The target is an excisionase from Clostridia, shown here as an 80-residue chain that may be one domain of the full protein. Excisionases are small DNA-binding proteins that help recombinases cut mobile genetic elements out of a chromosome.

Target sequence: MSYETVPGKETDPSRDQKYESPLMTFEEFLAYLKIGRTKGRELTRNPNYRFVVRIGRKVMVHKELLDDYLKKAAKYGLDI

The binder is a nanobody, a single antibody domain that usually meets its target through three loops, CDR1, CDR2 and CDR3.

Starting nanobody sequence: EVQLVESGGGLVQAGGSLRLSCVASGITFRLLLMAWYRQPPGNERDWVATIGQRIIEYADSVKGRFTVSRDNAKNTLYLQMNSLEPEDTATYYCWDLIIDIWGQGTLVTVSS

Predicted structure:
């Protein structure tokens, strides 16, 4: 039997370093805030909120900017 | 483009009053979280007051003399300044903490 072992194809460290995205998808945003789709669309369509990022037709939410807004809302009594 | 424009500054005698306005223009929005800051000549900007929807805070140096308010229908923030003192001399700025923009300022000079 010549050598037959499985090829060493898995030597790739598989850049398994995961880069956490600063952006959430719309569905992740809904789950993150625990809100329904109607409220989520209302929030992401409001041009005064600075946590929305549009990539082509995709509506994304910048997590750190959303968290900053949530802190302000709690501190200063803002409605969402 | 959203712009904040302050007005109402001027020269006033100590003990007098002024009312400052900050008018927002540009896309339609509600003024949710706004602040007044002031910059005395040659000094850093100092916080004066912050107004949210349910909470209003003032710097200790202006409590009882200054009142902040807003009229969302007019996209306008107000600062009523009473019992003015020479130490209140500064350029006054409004700041929208949601959009993170500043106005260009209005100068208040309080003479002895």
């Amino acid at each position: 039997m010549s050598y037959e072992t499985v090829p060493g194809k898995e030597t790739d460290p598989s850049r398994d370093q995961k880069y956490e995205s600063p952006l959430m998808t719309f569905e992740e945003f809904l789950a993150y805030l625990k809100i329904g789709r109607t409220k989520g669309r209302e929030l992401t369509r409001n041009p005064n909120y600075r946590f929305v990022v549009r990539i082509g037709r995709k509506v994304m939410v910048h997590k750190e900017l959303l968290d900053d807004y949530l802190k302000k809302a709690a501190k200063y009594g803002l409605d969402i | 483009e959203v712009q904040l424009v302050e007005s109402g500054g001027g020269l006033v005698q100590a003990g007098g009053s002024l009312r400052l306005s900050c008018v927002a223009s540009g896309i339609t929005f509600r003024l949710l979280l706004m602040a007044w800051y002031r910059q005395p000549p040659g000094n850093e900007r100092d916080w004066v007051a912050t107004i949210g929807q349910r909470i209003i805070e003032y710097a200790d140096s202006v409590k009882g003399r200054f009142t902040v308010s807003r009229d969302n229908a007019k996209n306008t923030l107000y600062l009523q300044m009473n019992s003015l003192e020479p130490e209140d001399t500064a350029t006054y700025y409004c700041w929208d903490l949601i959009i993170d923009i500043w106005g260009q300022g209005t100068l208040v000079t309080v003479s002895s």

Residues are numbered sequentially along each chain as shown. The site lies where target helix residues Y69, K72, K75 and Y76 meet two loop stretches: N46 to R50, and the chain end from G77 to I80. It mixes aromatic rings, positive charge and exposed backbone. For the starting design, the modelled placement on this surface is too uncertain for its contacts to be read.

No structure or outcome here is measured: a structure prediction model builds each complex, and each effect on binding is computed from how that model rates the interface. Each mutant is compared with the best design so far.

## Mutant T28V

T28 sits in CDR1, and the replacement is T28V. Predicted binding is essentially unchanged, so the starting design remains the best design so far. Valine keeps nearly the size of threonine but gives up its hydroxyl group. In the model, V28 makes only slight contact with target N48. With no dependable contacts for the starting design, the two cannot be compared in detail.

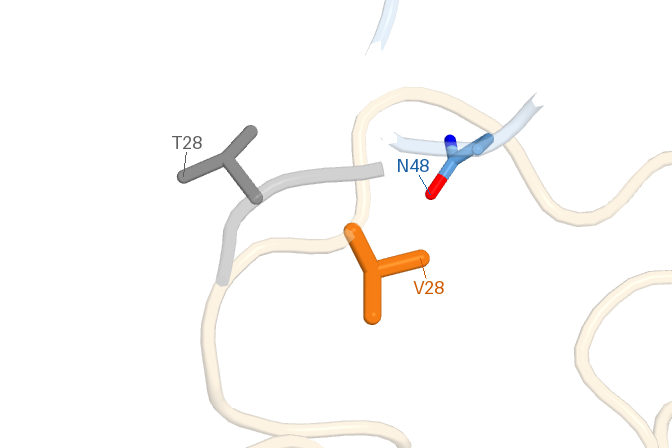
T28V in close-up near target N48, with the old side chain in gray, the new one in orange and target residues in blue. The close-ups each come from a single predicted structure, whose polar contacts are dashed; the discussion ignores those that don't recur across predictions.

## Mutant Q53R

In CDR2, the replacement Q53R exchanges a neutral polar side chain for a longer, positively charged one. This mutant is a poorer predicted binder, and Q53 is kept. Neither version has a dependable modelled placement, so the contacts do not explain the result. The target does carry several positive charges around this site, which may make an added arginine hard to place.

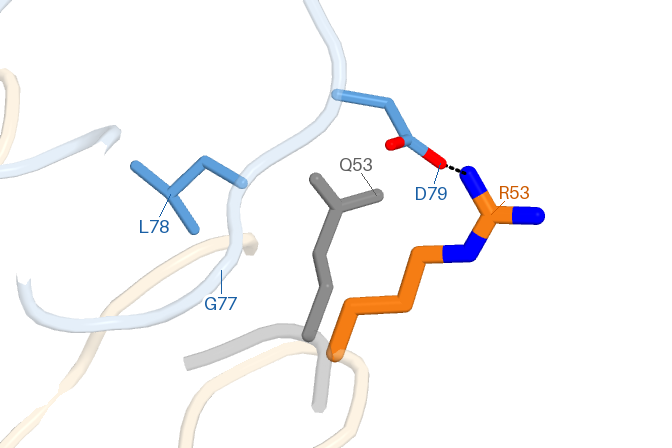
Q53R in close-up beside target G77, L78 and D79.

## Mutant F29M, G52E, I98V

Three replacements come together: F29M in CDR1, G52E in CDR2 and I98V in CDR3. The combination ranks worse, and none of them is carried forward. F29M removes an aromatic ring, G52E adds size and negative charge, and I98V trims a hydrophobic side chain slightly. No reliable contacts are available before or after, so the loss cannot be assigned to any one of the three.

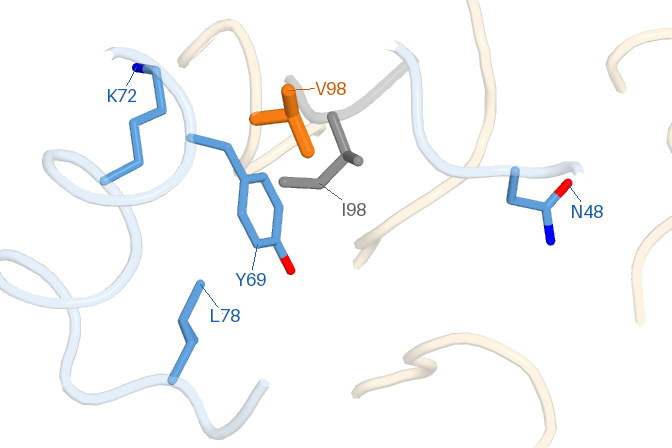
I98V in close-up near target N48, Y69, K72 and L78.

## Mutant L97D

L97 lies in CDR3, and L97D replaces a greasy side chain with a negatively charged one. It is a better predicted binder and becomes the best design so far. The interface can now be read: D97 forms salt bridges with target R50 and K72, packs against K72, and makes a hydrogen bond to R50 through its own backbone. Target D68, also negative, lies close by, an apparent cost. The likely reason for the gain is charge: an acid suits a patch with two basic residues better than leucine does.

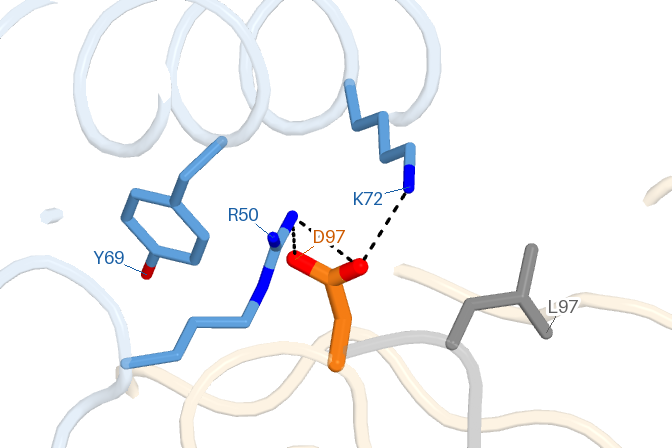
L97D in close-up among target R50, Y69 and K72.

## Mutant G26R, L33F, T50S

This mutant combines G26R and L33F in CDR1 with T50S in CDR2. It is expected to reduce affinity by a large margin, so all three original residues stay. In the best design so far, L33 packs against target K72 and Y76, T50 also rests on Y76, and G26 makes minor contact with N46. None of these contacts can be read with confidence in the mutant. One possible reason is that the bulkier phenylalanine and arginine fit poorly, but the edits were not separated.

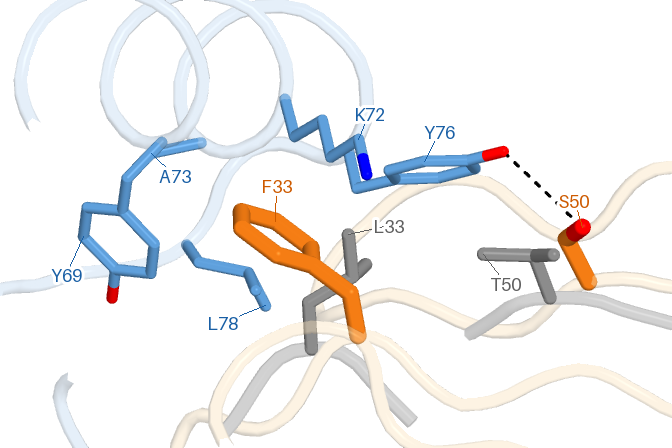
L33F and T50S in close-up near target Y69, K72, A73, Y76 and L78.

## Mutant D100E

D100 is in CDR3, and D100E lengthens the side chain while keeping its negative charge. The calculation disfavors it, and D100 is retained. D100 makes only light contact with target R50, while E100 holds no steady contact at all. Backbone hydrogen bonds appear from D97 to K72 and from I99 to R50, but R30 loses its salt bridge with target E42 and its packing on D79. Charge alone cannot explain the result, since both residues are acidic; the lost R30 contacts may contribute.

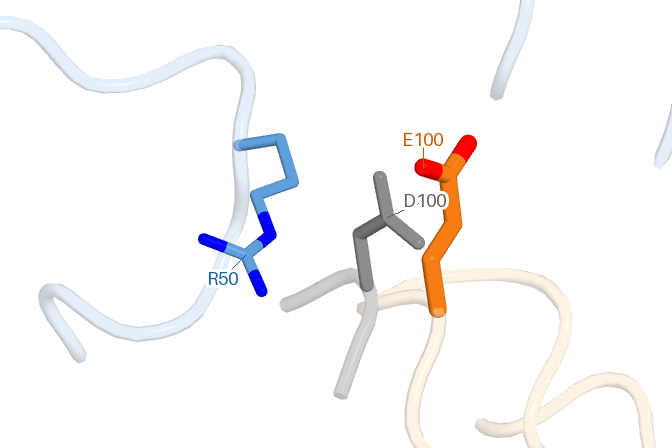
D100E in close-up beside target R50.

## Mutant R30G, D97R

R30G in CDR1 is paired with D97R in CDR3. Predicted binding is reduced, and the best design so far stands. R30 had bridged to target E42, hydrogen-bonded to the backbone of D79 and I80, and packed on D79; G30 only grazes N48. R97 loses the salt bridges to R50 and K72, though it gains packing and a hydrogen bond at Y76. The whole modelled pose shifts as well. Reversing the charge at 97 beside two basic target residues is a plausible contributor, but the loss of R30 is not separated from it.

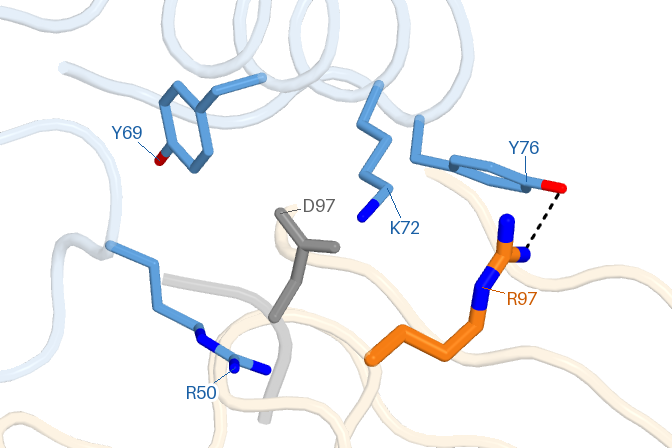
D97R in close-up among target R50, Y69, K72 and Y76.

## Mutant R30Y, T50M

R30Y in CDR1 and T50M in CDR2 are tested together. The mutant ranks far worse, and neither replacement is kept. R30Y removes the positive charge that faces target E42 and D79, though that charge also sits uncomfortably close to K39. T50M puts a longer side chain where threonine packs on Y76. The mutant's contacts cannot be read reliably, so the share of each edit stays open; lost charge at 30 and added bulk at 50 are both possible causes.

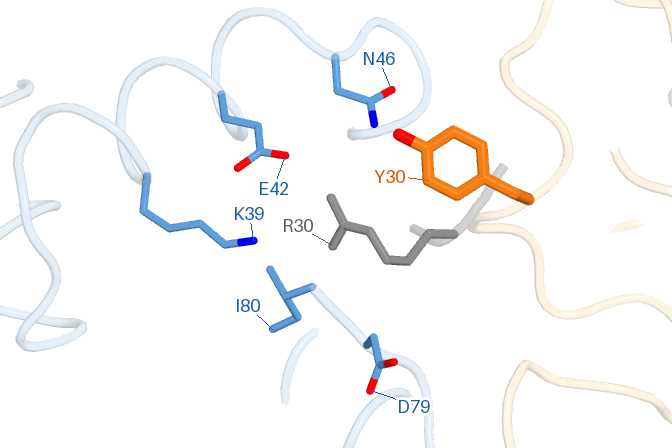
R30Y in close-up near target K39, E42, N46, D79 and I80.

## Mutant R30H, Q53L, I99L

One replacement falls in each CDR: R30H, Q53L and I99L. Together they make a much poorer predicted binder, and the earlier residues remain. Q53 shares a backbone-to-backbone hydrogen bond with target Y76, I99 packs against N48 and Y49, and R30 makes its contacts around E42 and D79. No dependable pose survives to show which of these is lost first. Leucine at 53 cannot offer a polar side chain to the exposed chain end, which may matter, but the trial does not isolate it.

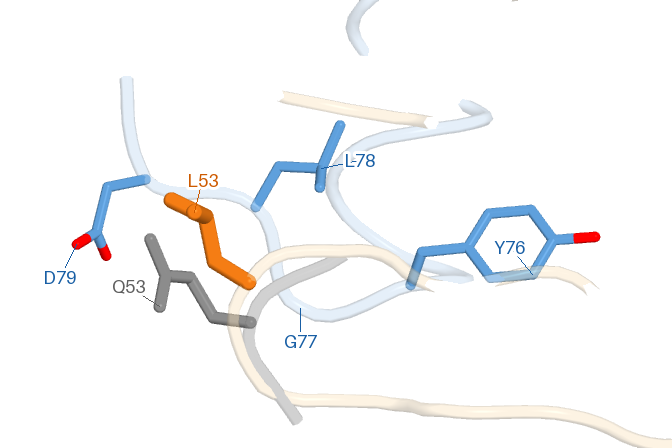
Q53L in close-up beside target Y76, G77, L78 and D79.

## Mutant T28G, R54K, I55F

T28G in CDR1 joins two CDR2 replacements, R54K and I55F. Predicted binding drops sharply, and the best design so far is unchanged. R54 is heavily engaged: it forms a salt bridge with target D79, hydrogen-bonds to the backbone of G77, packs on G77 and pairs backbone-to-backbone with Y76. I55 also pairs with Y76 and packs on it, whereas T28 only brushes Y49. Lysine keeps the positive charge of R54, so charge loss is not the explanation; the larger phenylalanine may fit badly, but the edits cannot be told apart.

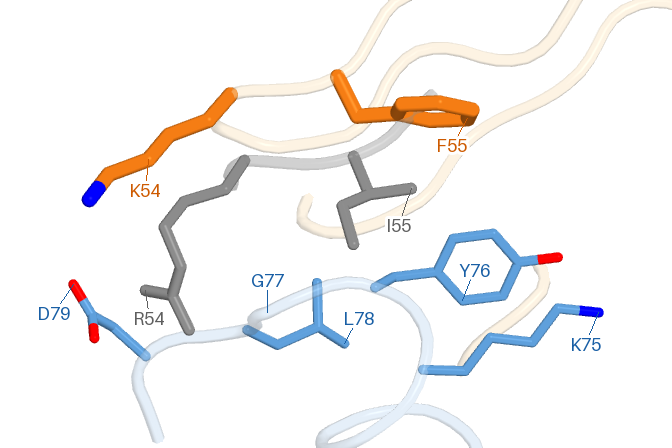
R54K and I55F in close-up near target K75, Y76, G77, L78 and D79.

## Mutant I27Y, Q53N, D100E

I27Y in CDR1, Q53N in CDR2 and D100E in CDR3 are introduced together. The set is strongly favored by the calculation and becomes the best design so far, with all three replacements carried forward. N53 keeps the backbone pairing with target Y76 and adds a side-chain hydrogen bond to the backbone of D79, with packing on L78 and D79. E100 now packs on R50 and forms salt bridges with R50 and K72. Y27 has no steady contact, although I27 had packed on Y49. The new polar and charged contacts plausibly help, but the gain belongs to the set.

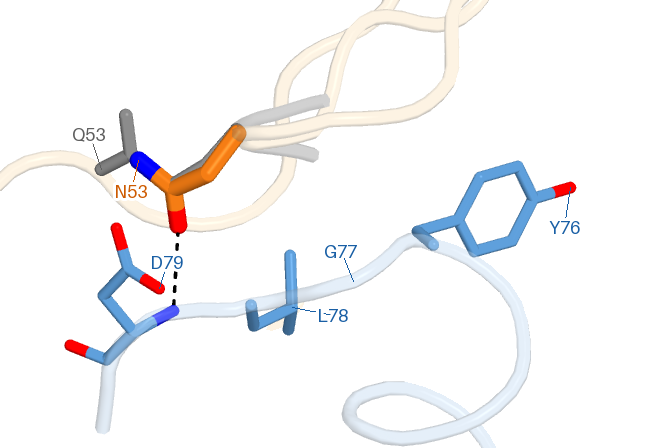
Q53N in close-up beside target Y76, G77, L78 and D79.

## Mutant R54T, I98V

R54T in CDR2 is combined with I98V in CDR3. This mutant is expected to reduce affinity greatly, and both original residues stay. T54 keeps only the backbone pairing with target Y76, losing the salt bridge with D79 and the contacts with G77. V98 still packs on Y49 and Y69, just as I98 does. The loss of arginine's charge and reach is therefore the likelier cause, though the contacts do not prove it. A new salt bridge between R30 and D79 does not rescue the result.

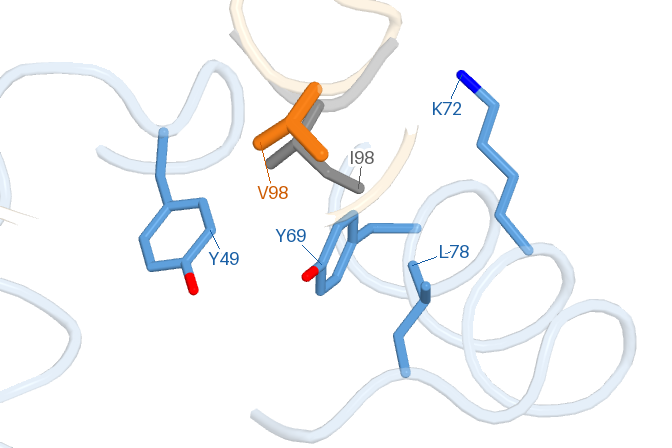
I98V in close-up among target Y49, Y69, K72 and L78.

## Mutant G52R, R54F, D97N

G52R and R54F alter CDR2, while D97N alters CDR3. The combination ranks far below the best design so far and is set aside. Before the change, R54 bridges to target D79 and D97 bridges to K72, while G52 lightly touches Y76 and L78. Phenylalanine and asparagine carry no charge, so neither salt bridge can form. That is a reasonable explanation, although arginine at 52 also adds bulk and the mutant has no reliable pose.

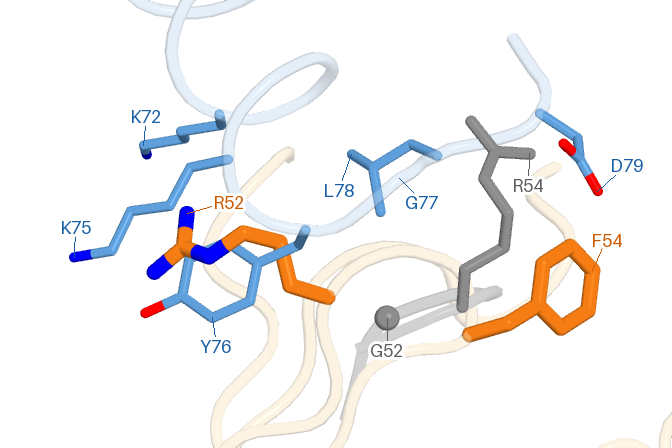
G52R and R54F in close-up, laid onto the earlier design's pose, near target K72, K75, Y76, G77, L78 and D79.

## Mutant F29H, N53H

Histidine enters twice, through F29H in CDR1 and N53H in CDR2. The pair is a better predicted binder and becomes the best design so far. F29 had packed on target N46 and N48; H29 instead hydrogen-bonds to N46 and packs on Y49. H53 repeats every listed contact of N53. The polar, aromatic character of H29 may help, but no mutant tests it alone. The gain comes despite losses elsewhere, including the E100 salt bridge with K72 and the R30 hydrogen bond to the D79 backbone.

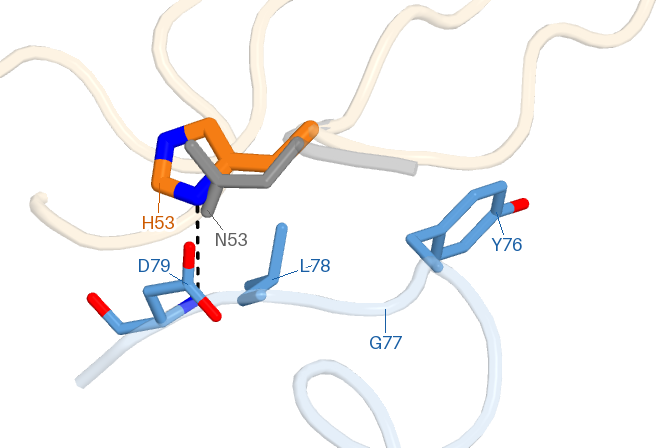
N53H in close-up beside target Y76, G77, L78 and D79.

## Mutant L33P, H53N

L33P in CDR1 comes with H53N, which returns CDR2 position 53 to asparagine. Predicted binding is reduced by a wide margin, and L33 and H53 are kept. L33 packs on target K72, Y76 and L78, a hydrophobic contact that the smaller, rigid proline may not reproduce. Asparagine was well tolerated at 53 in an earlier best design, so L33P is the stronger suspect, though not a proven one.

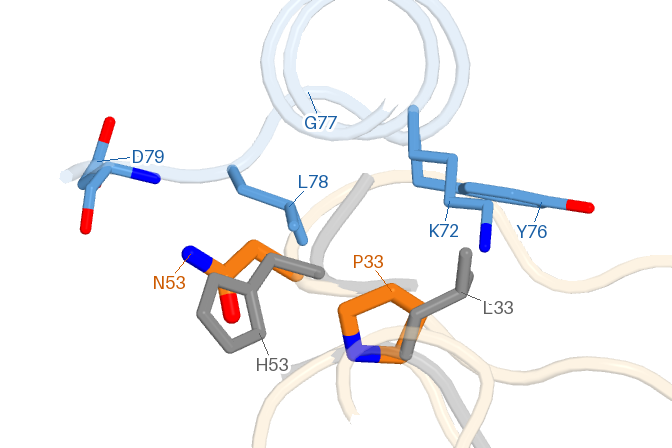
L33P and H53N in close-up near target K72, Y76, G77, L78 and D79.

## Mutant H53Y

H53Y is a single replacement in CDR2, exchanging one aromatic side chain for a larger one. It ranks worse, and H53 stays. Y53 keeps the backbone pairing with target Y76 but loses the packing on L78 and D79 and the side-chain hydrogen bond to the D79 backbone. Nearby, R54 loses its salt bridge with D79, and L32 no longer packs on I80. Tyrosine's extra size is a likely reason, since an aromatic ring is present in both versions.

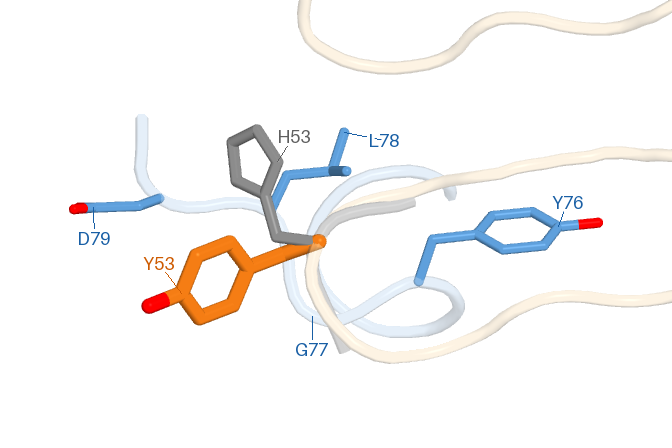
H53Y in close-up beside target Y76, G77, L78 and D79.

## The final design

The overall best is the F29H, N53H mutant, which also carries I27Y, L97D and D100E. It is a far better predicted binder than the starting design, and its modelled interface is confident.

Final nanobody sequence: EVQLVESGGGLVQAGGSLRLSCVASGYTHRLLLMAWYRQPPGNERDWVATIGHRIIEYADSVKGRFTVSRDNAKNTLYLQMNSLEPEDTATYYCWDDIIEIWGQGTLVTVSS

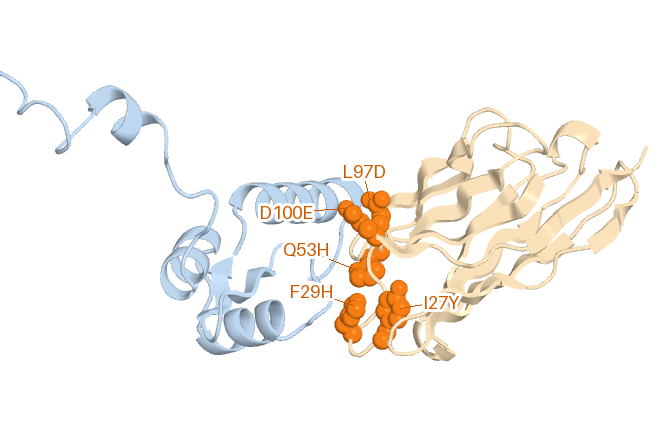
The whole final complex, with the target in pale blue, the binder in pale orange and the side chains that differ from the start shown as orange spheres.

## What this target wants from a binder

The predictions favor a binder that matches three features of the site. The first is the basic patch at target R50 and K72, which calls for acids in CDR3. L97D is the clearest single lesson, and both mutants that removed D97 rank worse, though each carried other edits. Position 100 is subtler: glutamate is disfavored alone but belongs to a strongly favored set, so its value seems to depend on its surroundings.

The second feature is the chain end, G77 to D79. Binder R54 reaches it by charge and hydrogen bonding, and every mutant that replaces R54, even with lysine, ranks far worse, always alongside other edits. Position 53 favors a compact polar side chain, asparagine or histidine, that can reach the D79 backbone. Arginine and tyrosine there are each disfavored on their own, and leucine appears only in a poor combination.

The third is the greasy and aromatic surface around Y49, Y69, Y76 and L78. L32, L33, I55, I98 and I99 cover it, with T50 against Y76. Changes at 33, 50, 55 and 99 appear only in mutants that rank far worse, so keeping these residues is the cautious choice, while I98V leaves its own contacts intact. At position 29, histidine looks promising beside N46 and Y49, but it is untested alone.

What the predictions advise against is positive charge facing R50 and K72, loss of the arginine at 54, and extra bulk at 53. R30 is less certain: replacing it always accompanies a worse rank, yet the final design keeps few of its early contacts.